# Designing a nanobody against HPr

The target was the bacterial phosphocarrier protein HPr.

Target sequence: MIRKKFVINAKYGVHLRPAVRIYEAIKDSRSKVEIKKDDNVVDARSTLGIITLNILPGDTIEIIVNGPDEQEVIERLTNLIEYQRLGEEDDN

Starting nanobody, numbered sequentially rather than by an antibody scheme: QVQLQESGGGLVQAGGSLRLSCTYSGQIPNIFALGWFRQAPGKERETVATIRTVTGATQYADAVKGRFTISRDNAKDTVYLEMNSLKPEDTAVYYCASRSFSNRGGEFDNWGQGTQVTVSS

Predicted structure:
Amino acid sequence: MIRKKFVINAKYGVHLRPAVRIYEAIKDSRSKVEIKKDDNVVDARSTLGIITLNILPGDTIEIIVNGPDEQEVIERLTNLIEYQRLGEEDDN
Amino acid sequence: QVQLQESGGGLVQAGGSLRLSCTYSGQIPNIFALGWFRQAPGKERETVATIRTVTGATQYADAVKGRFTISRDNAKDTVYLEMNSLKPEDTAVYYCASRSFSNRGGEFDNWGQGTQVTVSS
């Protein structure tokens, strides 16, 4: 099991497009993936669940990955969240 | 797409050293891993070394451990293979390749043209 915290740097937080990108990054994984903000935990495969967390710029989230490919999953999400800023360059 | 261009191949004496370079371009943030592969005449292509872009984790074929080093220079968008203590058995065409984050199958999906390495005894 891997736990990693992220500070969200995307200009508009995690709205529908970033939520879909998170789902797409993990949809074929064999690991359970959860996103936690404060006391709320949601399934990362639920885009509606992700949106209900109301993640804004500057918020800290924790991602919890448990499964056989958990190391690859955390690398995919690190790349998406930190290096690609949830894909915001593609939002134009 | 990611484009890959190898350089640095050539003829070298056994026991010598050579450094291969591979510049990559295109969708660089989509690169999950970079690697060096080789194919000798009449043999199947084999993995030589790989490097993971987020973690820097490396893997090496047993035949090259302790002699070859893969490294990455992010400022130059270049991956290197430093080859030391070369043997005639290392003679092959060496390919640079990348695996995209989009490729769920785990396969390297973009390939360079290859560079010949010939080690004379």

All structures and effects described here come from computer prediction, and none was measured.

## CDR1 and CDR2 along the target helix

The first trial made the change V54Y in the nanobody's CDR2, where Val54 rested against the target's helical residues Glu75, Thr78 and Tyr83. Predicted affinity was lower, and the starting nanobody remained the working design. The variant could not be placed reliably, though a rigid ring may be an awkward substitute for compact valine here.

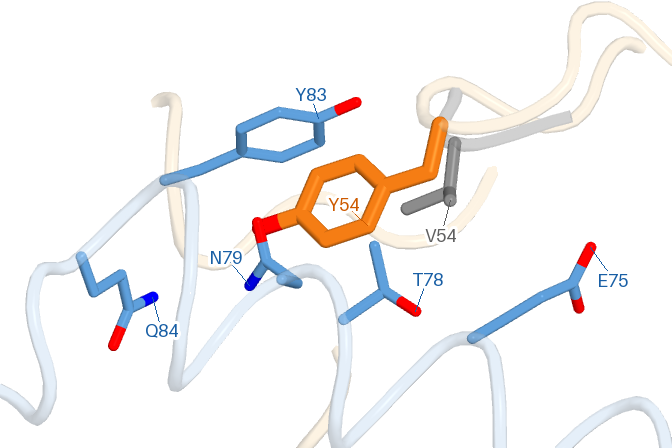
V54Y overlaid on the earlier pose near target Glu75, Thr78 and Tyr83, with the old side chain gray, the new one orange and target residues blue. Only one of the repeated predictions is pictured each time, with dashes for its possible hydrogen bonds; some don't hold up in repeat predictions, and the text doesn't count them.

Next came P29V in CDR1. The nanobody's Pro29 lay against target Gln84, and its backbone hydrogen-bonded to target Asn79 and Gln84. Predicted affinity was essentially unchanged, so proline stayed. The variant's pose was uncertain, but the result suggests that the proline ring was not essential.

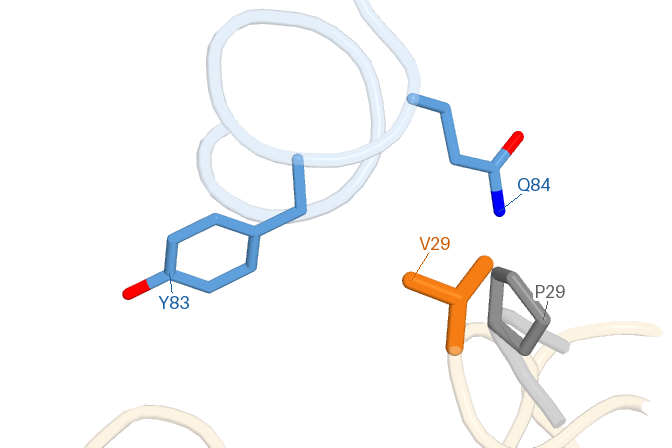
P29V beside target Tyr83 and Gln84.

Trial 3 combined R52K and V54L in CDR2 with N103R in CDR3. Arg52 formed a salt bridge with target Glu75, Val54 sat on the helix, and Asn103 only grazed target Arg76. The set lowered predicted affinity and was dropped. Lysine keeps arginine's charge with less reach, but without a trustworthy pose the loss could not be traced to that or either other change.

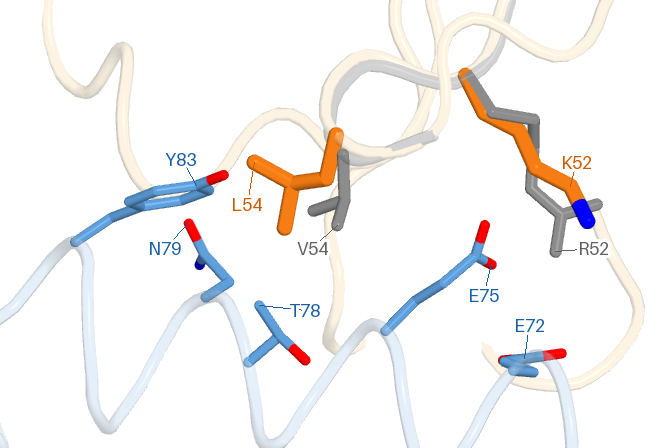
V54L and R52K overlaid on the earlier pose near target Glu72, Glu75, Thr78 and Tyr83.

Trial 4 paired P29R with F32V, both in CDR1. Pro29 still met target Gln84, while Phe32 lay across target Glu72 and Glu75. Predicted affinity came out lower, and neither change was kept. The binding geometry was unresolved, although valine may be too short to cover the glutamates as the ring did.

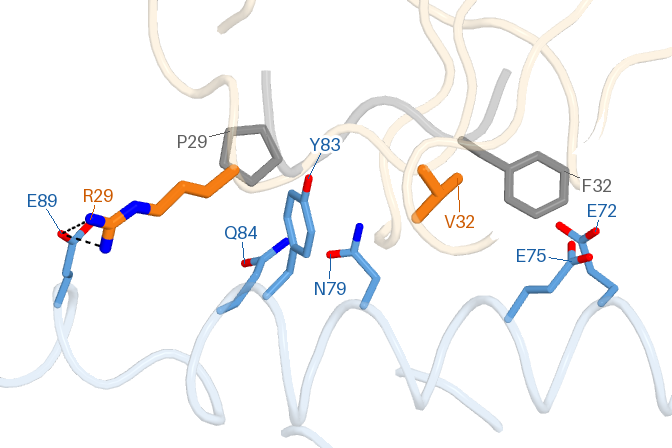
P29R and F32V near target Glu72, Glu75, Asn79 and Gln84.

## CDR3 and its neighbors around Arg76

Trial 5 changed all three loops with N30Y, T55I and F101S. Asn30 brushed target Gln84, and Thr55 touched and hydrogen-bonded to target Glu75. Phe101 leaned on target Arg76 and Asn79, with a backbone hydrogen bond to Arg76. The variant was set aside with lower predicted affinity and no dependable pose. It had given up both a hydroxyl at 55 and a broad ring at 101, and either could have mattered.

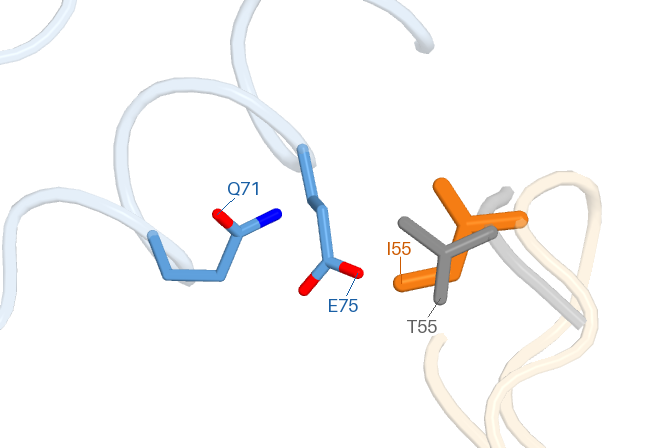
T55I overlaid on the earlier pose beside target Gln71 and Glu75.

In trial 6, F32E and F101I replaced the rings lying on the target helix, and R104H replaced a CDR3 arginine that formed a salt bridge with target Asp28. Predicted affinity was lower, leaving the working design as it was. No clear placement emerged. A glutamate facing target Glu72 and Glu75 would probably be repelled, though that was only one possible cause.

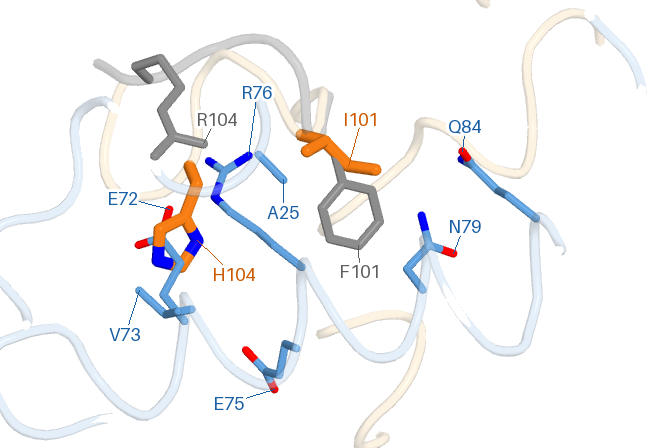
F101I and R104H overlaid on the earlier pose near target Ala25, Glu72, Arg76 and Asn79.

Trial 7 brought together P29S, F32P and F101Y, altering the residues that met target Gln84, the Glu72 and Glu75 pair, and Arg76 and Asn79, respectively. This gave lower predicted affinity and was discarded. The pose was again in doubt. Tyrosine preserves the ring at 101, whereas proline at 32 removes one and constrains the backbone, making it a plausible but unproven cause.

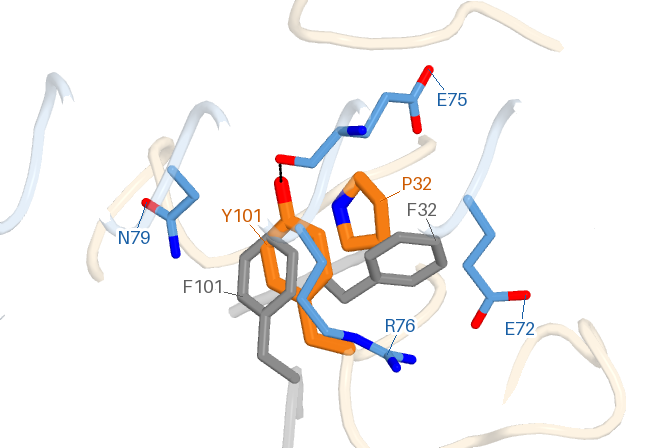
F101Y and F32P near target Glu72, Glu75, Arg76 and Asn79.

Trial 8 made R52W and R104Y, replacing the arginines that formed salt bridges with target Glu75 and Asp28. Predicted affinity was much higher, and this variant became the working design.

Trp52 settled against target Gln71, Glu72 and Glu75. Tyr104 fitted among the target's loop residues Asp28, Ser29 and Asp69 and its helical Glu72 and Arg76, hydrogen-bonding to Ser29 and Asp69. Elsewhere on the nanobody, Phe32 reached target Arg76, the backbones of Val54 and Thr55 bonded to target Glu75, and Pro29 lost its contacts. Charged side chains also have carbon stems that a ring can rest on, and covering these probably outweighed the exposed salt bridges. Neither change was tested alone, so the credit belongs to the pair.

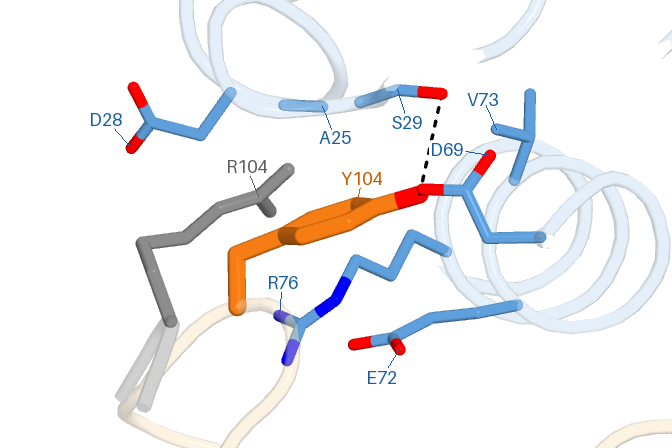
R104Y among target Asp28, Ser29, Asp69, Glu72 and Arg76.

Trial 9 applied T53G, V54K and Y104M. Thr53 was in marginal contact with target Glu75, and Val54 now lay on target Thr78, Asn79 and Tyr83. Tyr104 joined the target's loops to its helix. Predicted affinity fell sharply, and the changes were abandoned. With no reliable structure the cause stayed open, but methionine lacks both the ring and the hydroxyl that tyrosine had used.

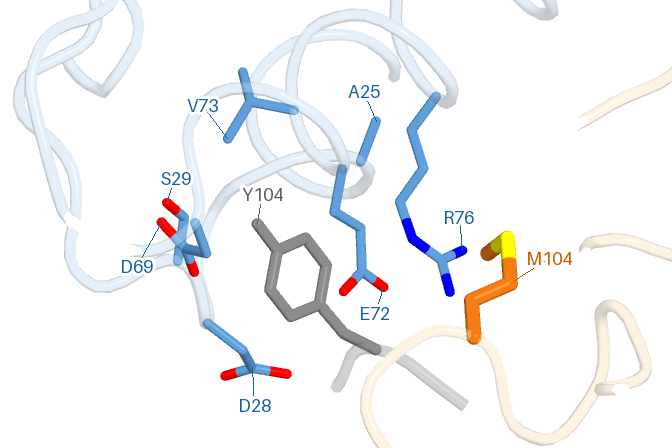
Y104M overlaid on the earlier pose near target Asp28, Ser29, Asp69 and Arg76.

F32N, T53S and R99K made up trial 10. Phe32 covered target Glu72, Glu75 and Arg76, and Thr53 skimmed Glu75. In CDR3, Arg99 formed a salt bridge with target Glu72 while sitting near the like charge of Arg76. The result was a much lower predicted affinity, so none was adopted.

Lys99 kept the salt bridge and Ser53 gained a backbone bond to target Glu75, but Asn32 hardly reached the helix. The nanobody's Phe101 also shifted from target Asn79 toward Arg76. Lost packing at 32 is the most visible explanation, although that change was not isolated.

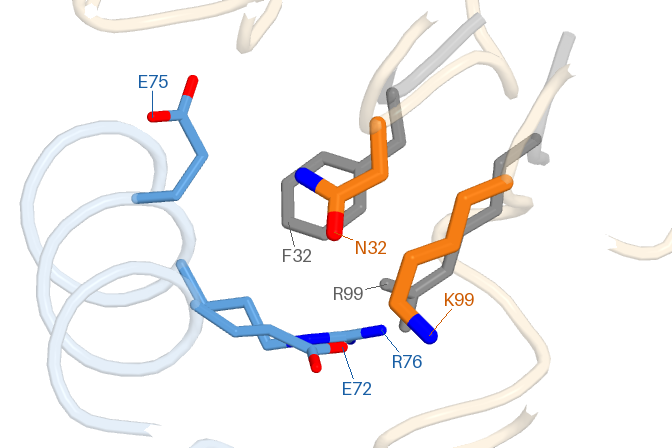
F32N and R99K facing target Glu72, Glu75 and Arg76.

Trial 11 joined V54N to N103W. Val54 packed on the helix, and the backbones of Val54 and Asn103 bonded to target Glu75 and Arg76, respectively. Predicted affinity was far lower, and the working design stood. The variant had no well-defined pose, so a short polar residue at 54 and a bulky one at 103 both remained possible causes.

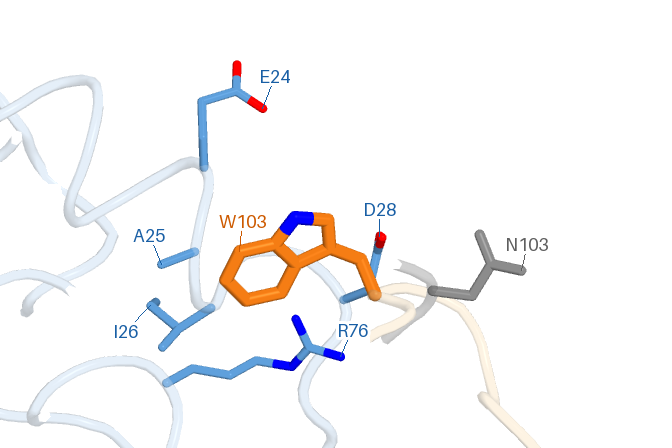
N103W overlaid on the earlier pose near target Glu24, Ala25, Asp28 and Arg76.

## Nanobody position 32

Trial 12 made F32M alone, replacing the ring that spanned target Glu72, Glu75 and Arg76. Predicted affinity was higher, and Met32 entered the working design.

Methionine touched the same residues, but its neighbors adjusted. The nanobody's Thr53 gained a backbone bond to target Glu75, Val54 packed against that glutamate, and Phe101 packed against target Arg76. Arg99 was no longer close to Arg76's positive charge. A flexible nonpolar chain probably filled the space while letting the surrounding loops sit more comfortably.

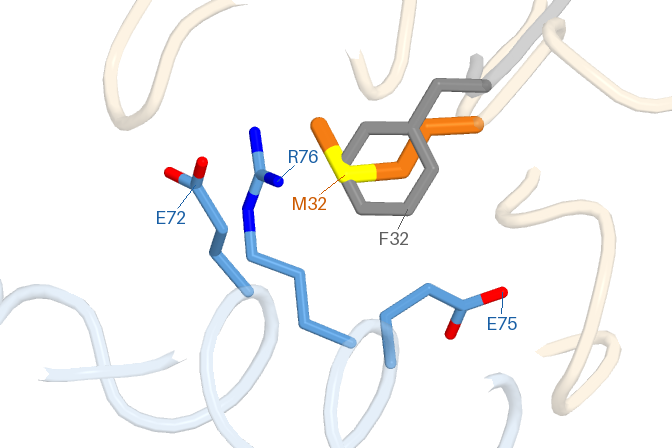
F32M against target Glu72, Glu75 and Arg76.

In trial 13, M32P replaced the methionine lying across that same stretch of helix. Predicted affinity dropped steeply, and methionine was retained. Pro32 made only faint contact with target Glu75. The nanobody's Tyr104 picked up target Ala25 and Val73 but lost its bond to Ser29, while Phe101 left target Asn79 and Asn103 lost its bond to target Arg76. Proline seems too short and rigid here, with effects that spread into CDR3.

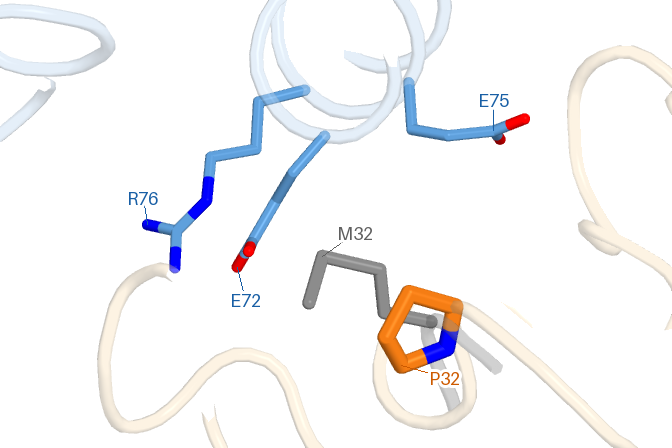
M32P near target Glu72, Glu75 and Arg76.

Trial 14 tried M32H, again changing the residue over target Glu72, Glu75 and Arg76. The variant had a much lower predicted affinity and was not kept. Histidine touched the same residues as methionine, so the contacts did not explain the loss. Burying a polar ring without suitable hydrogen-bond partners may have been costly, which would fit a preference for a sizable nonpolar side chain.

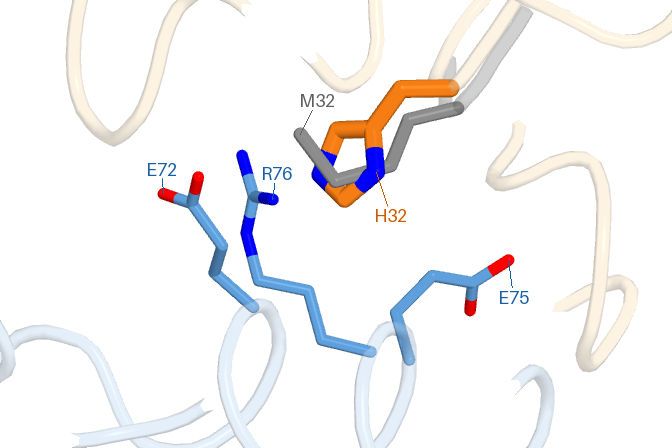
M32H against target Glu72, Glu75 and Arg76.

## CDR2 and CDR3 across the helix

Trial 15 introduced G56K at a CDR2 position with no consistent target contact. Predicted affinity stayed about level, and glycine remained. Lys56 found no partner either, although the neighboring Thr55 came against target Ile74. The added charge was probably too far from the target to matter.

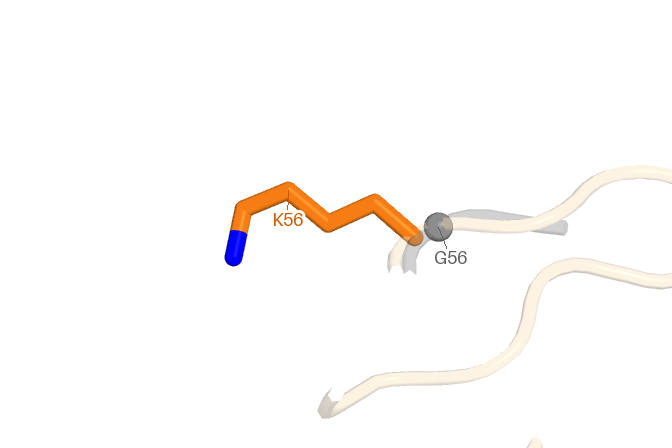
G56K, with no target residue close enough to be drawn.

Trial 16 combined P29L, V54R and N103R. Pro29 by now had no lasting contact. Val54 lay on target Glu75, Thr78 and Asn79 with a backbone bond to Glu75, and the backbone of Asn103 bonded to target Arg76. Predicted affinity rose, and all three changes were carried forward.

Arg54 kept valine's contacts, extended to target Tyr83 and hydrogen-bonded to Asn79. Leu29 stayed clear of the target, and Arg103 preserved the backbone bond. The nanobody's Thr55 and Phe101 added packing on target Ile74 and Glu75, respectively. Arginine's long stem and polar tip plausibly suit position 54, but the gain cannot be assigned to it alone. Lysine there, like arginine at 103, had appeared earlier in a combination with lower predicted affinity.

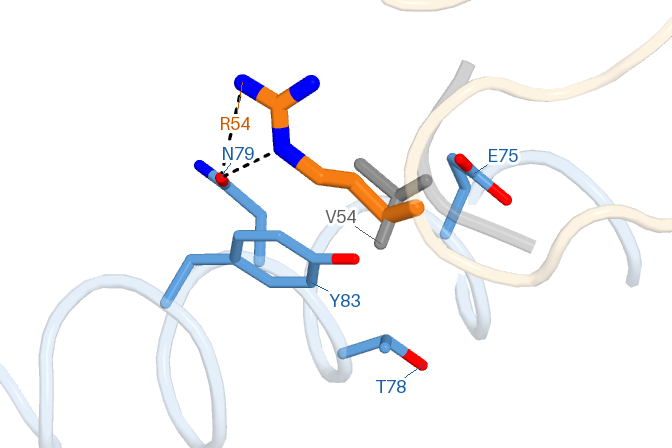
V54R along target Glu75, Thr78, Asn79 and Tyr83.

Trial 17 made T53S, R54L and Y104R. Thr53 bonded to target Glu75 through its backbone, Arg54 lay along the helix, and Tyr104 sat among target Asp28, Ser29, Asp69, Glu72 and Arg76. Predicted affinity was much lower, so the working design held.

Ser53 kept its bond, and Leu54 kept the packing but not the bond to target Asn79. Arg104 formed a salt bridge with target Asp28 and bonded to the backbone of Glu24, giving up tyrosine's wider network. The nanobody's Thr55 left target Ile74 and Thr78, and Gly105 lost its backbone bond to target Glu72. Though other changes came with it, Arg104 appeared a poor substitute for the ring.

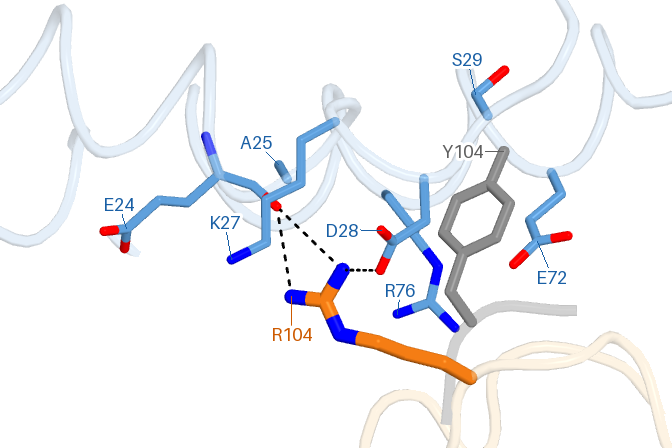
Y104R near target Glu24, Asp28, Ser29, Glu72 and Arg76.

Trial 18 altered CDR3 with S100L, R103Q and G105E. Ser100 lightly touched target Arg76, while the backbones of Arg103 and Gly105 bonded to target Arg76 and Glu72, respectively. Predicted affinity was lower, and the changes were left out.

Leu100 and Gln103 behaved much like their predecessors, but Glu105 had no stable contact. Tyr104 lost its bonds to target Ser29 and Asp69, and Thr55 lost target Ile74. Replacing flexible glycine with an acid near the target's Glu72 may have displaced the loop.

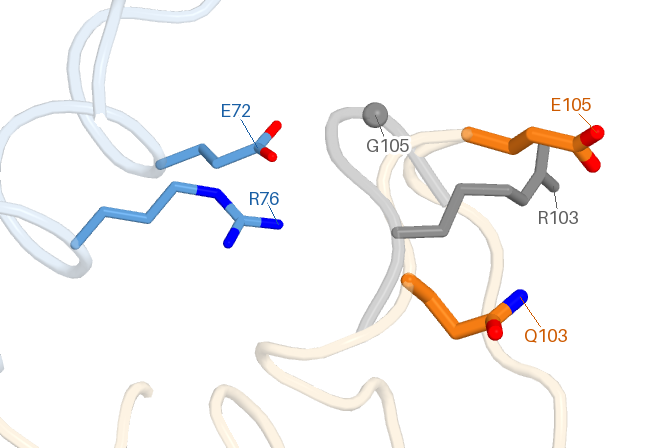
R103Q and G105E near target Glu72 and Arg76.

## The whole interface

The best design came from trial 16 and carried P29L, F32M, R52W, V54R, N103R and R104Y. Its predicted affinity was much higher than the starting nanobody's, and its interface was modelled with confidence.

Final sequence: QVQLQESGGGLVQAGGSLRLSCTYSGQILNIMALGWFRQAPGKERETVATIWTRTGATQYADAVKGRFTISRDNAKDTVYLEMNSLKPEDTAVYYCASRSFSRYGGEFDNWGQGTQVTVSS

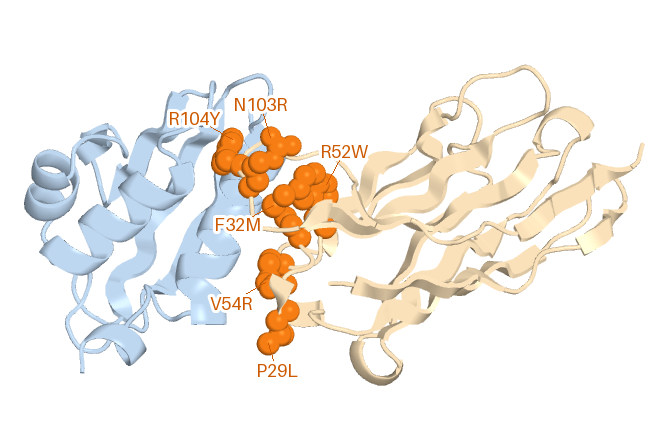
The final complex, with HPr pale blue, the nanobody pale orange and side chains that differ from the start as orange spheres.

The predictions favor a nanobody that covers HPr's helix around Glu72, Glu75 and Arg76 and reaches the loops holding Asp28, Ser29 and Asp69. Although this surface is acidic, they prefer Trp52 and Tyr104 as a pair to arginines that form salt bridges, with tyrosine supplying both a ring and a hydroxyl. The clearest single preference is a long, flexible, nonpolar methionine at nanobody position 32.

Around these, the favored design keeps Arg99 paired with target Glu72, Phe101 on target Arg76 and Asn79, and Thr55 hydrogen-bonded to target Gln71 and Glu75. Arg54 supplies reach and a polar tip toward target Asn79 and Tyr83. The backbones of nanobody residues 53 to 55, 101, 103 and 105 also bond to the helix, so loop shape probably matters too. Positions 29 and 56 appear to offer little.

The predictions argue against proline or histidine at 32. Less certainly, because the evidence came from combined changes, they disfavor other short or polar residues there, removing the rings at 101 or 104, and putting an acid in place of Gly105. Tyrosine at 54 also lowered predicted affinity in the starting design.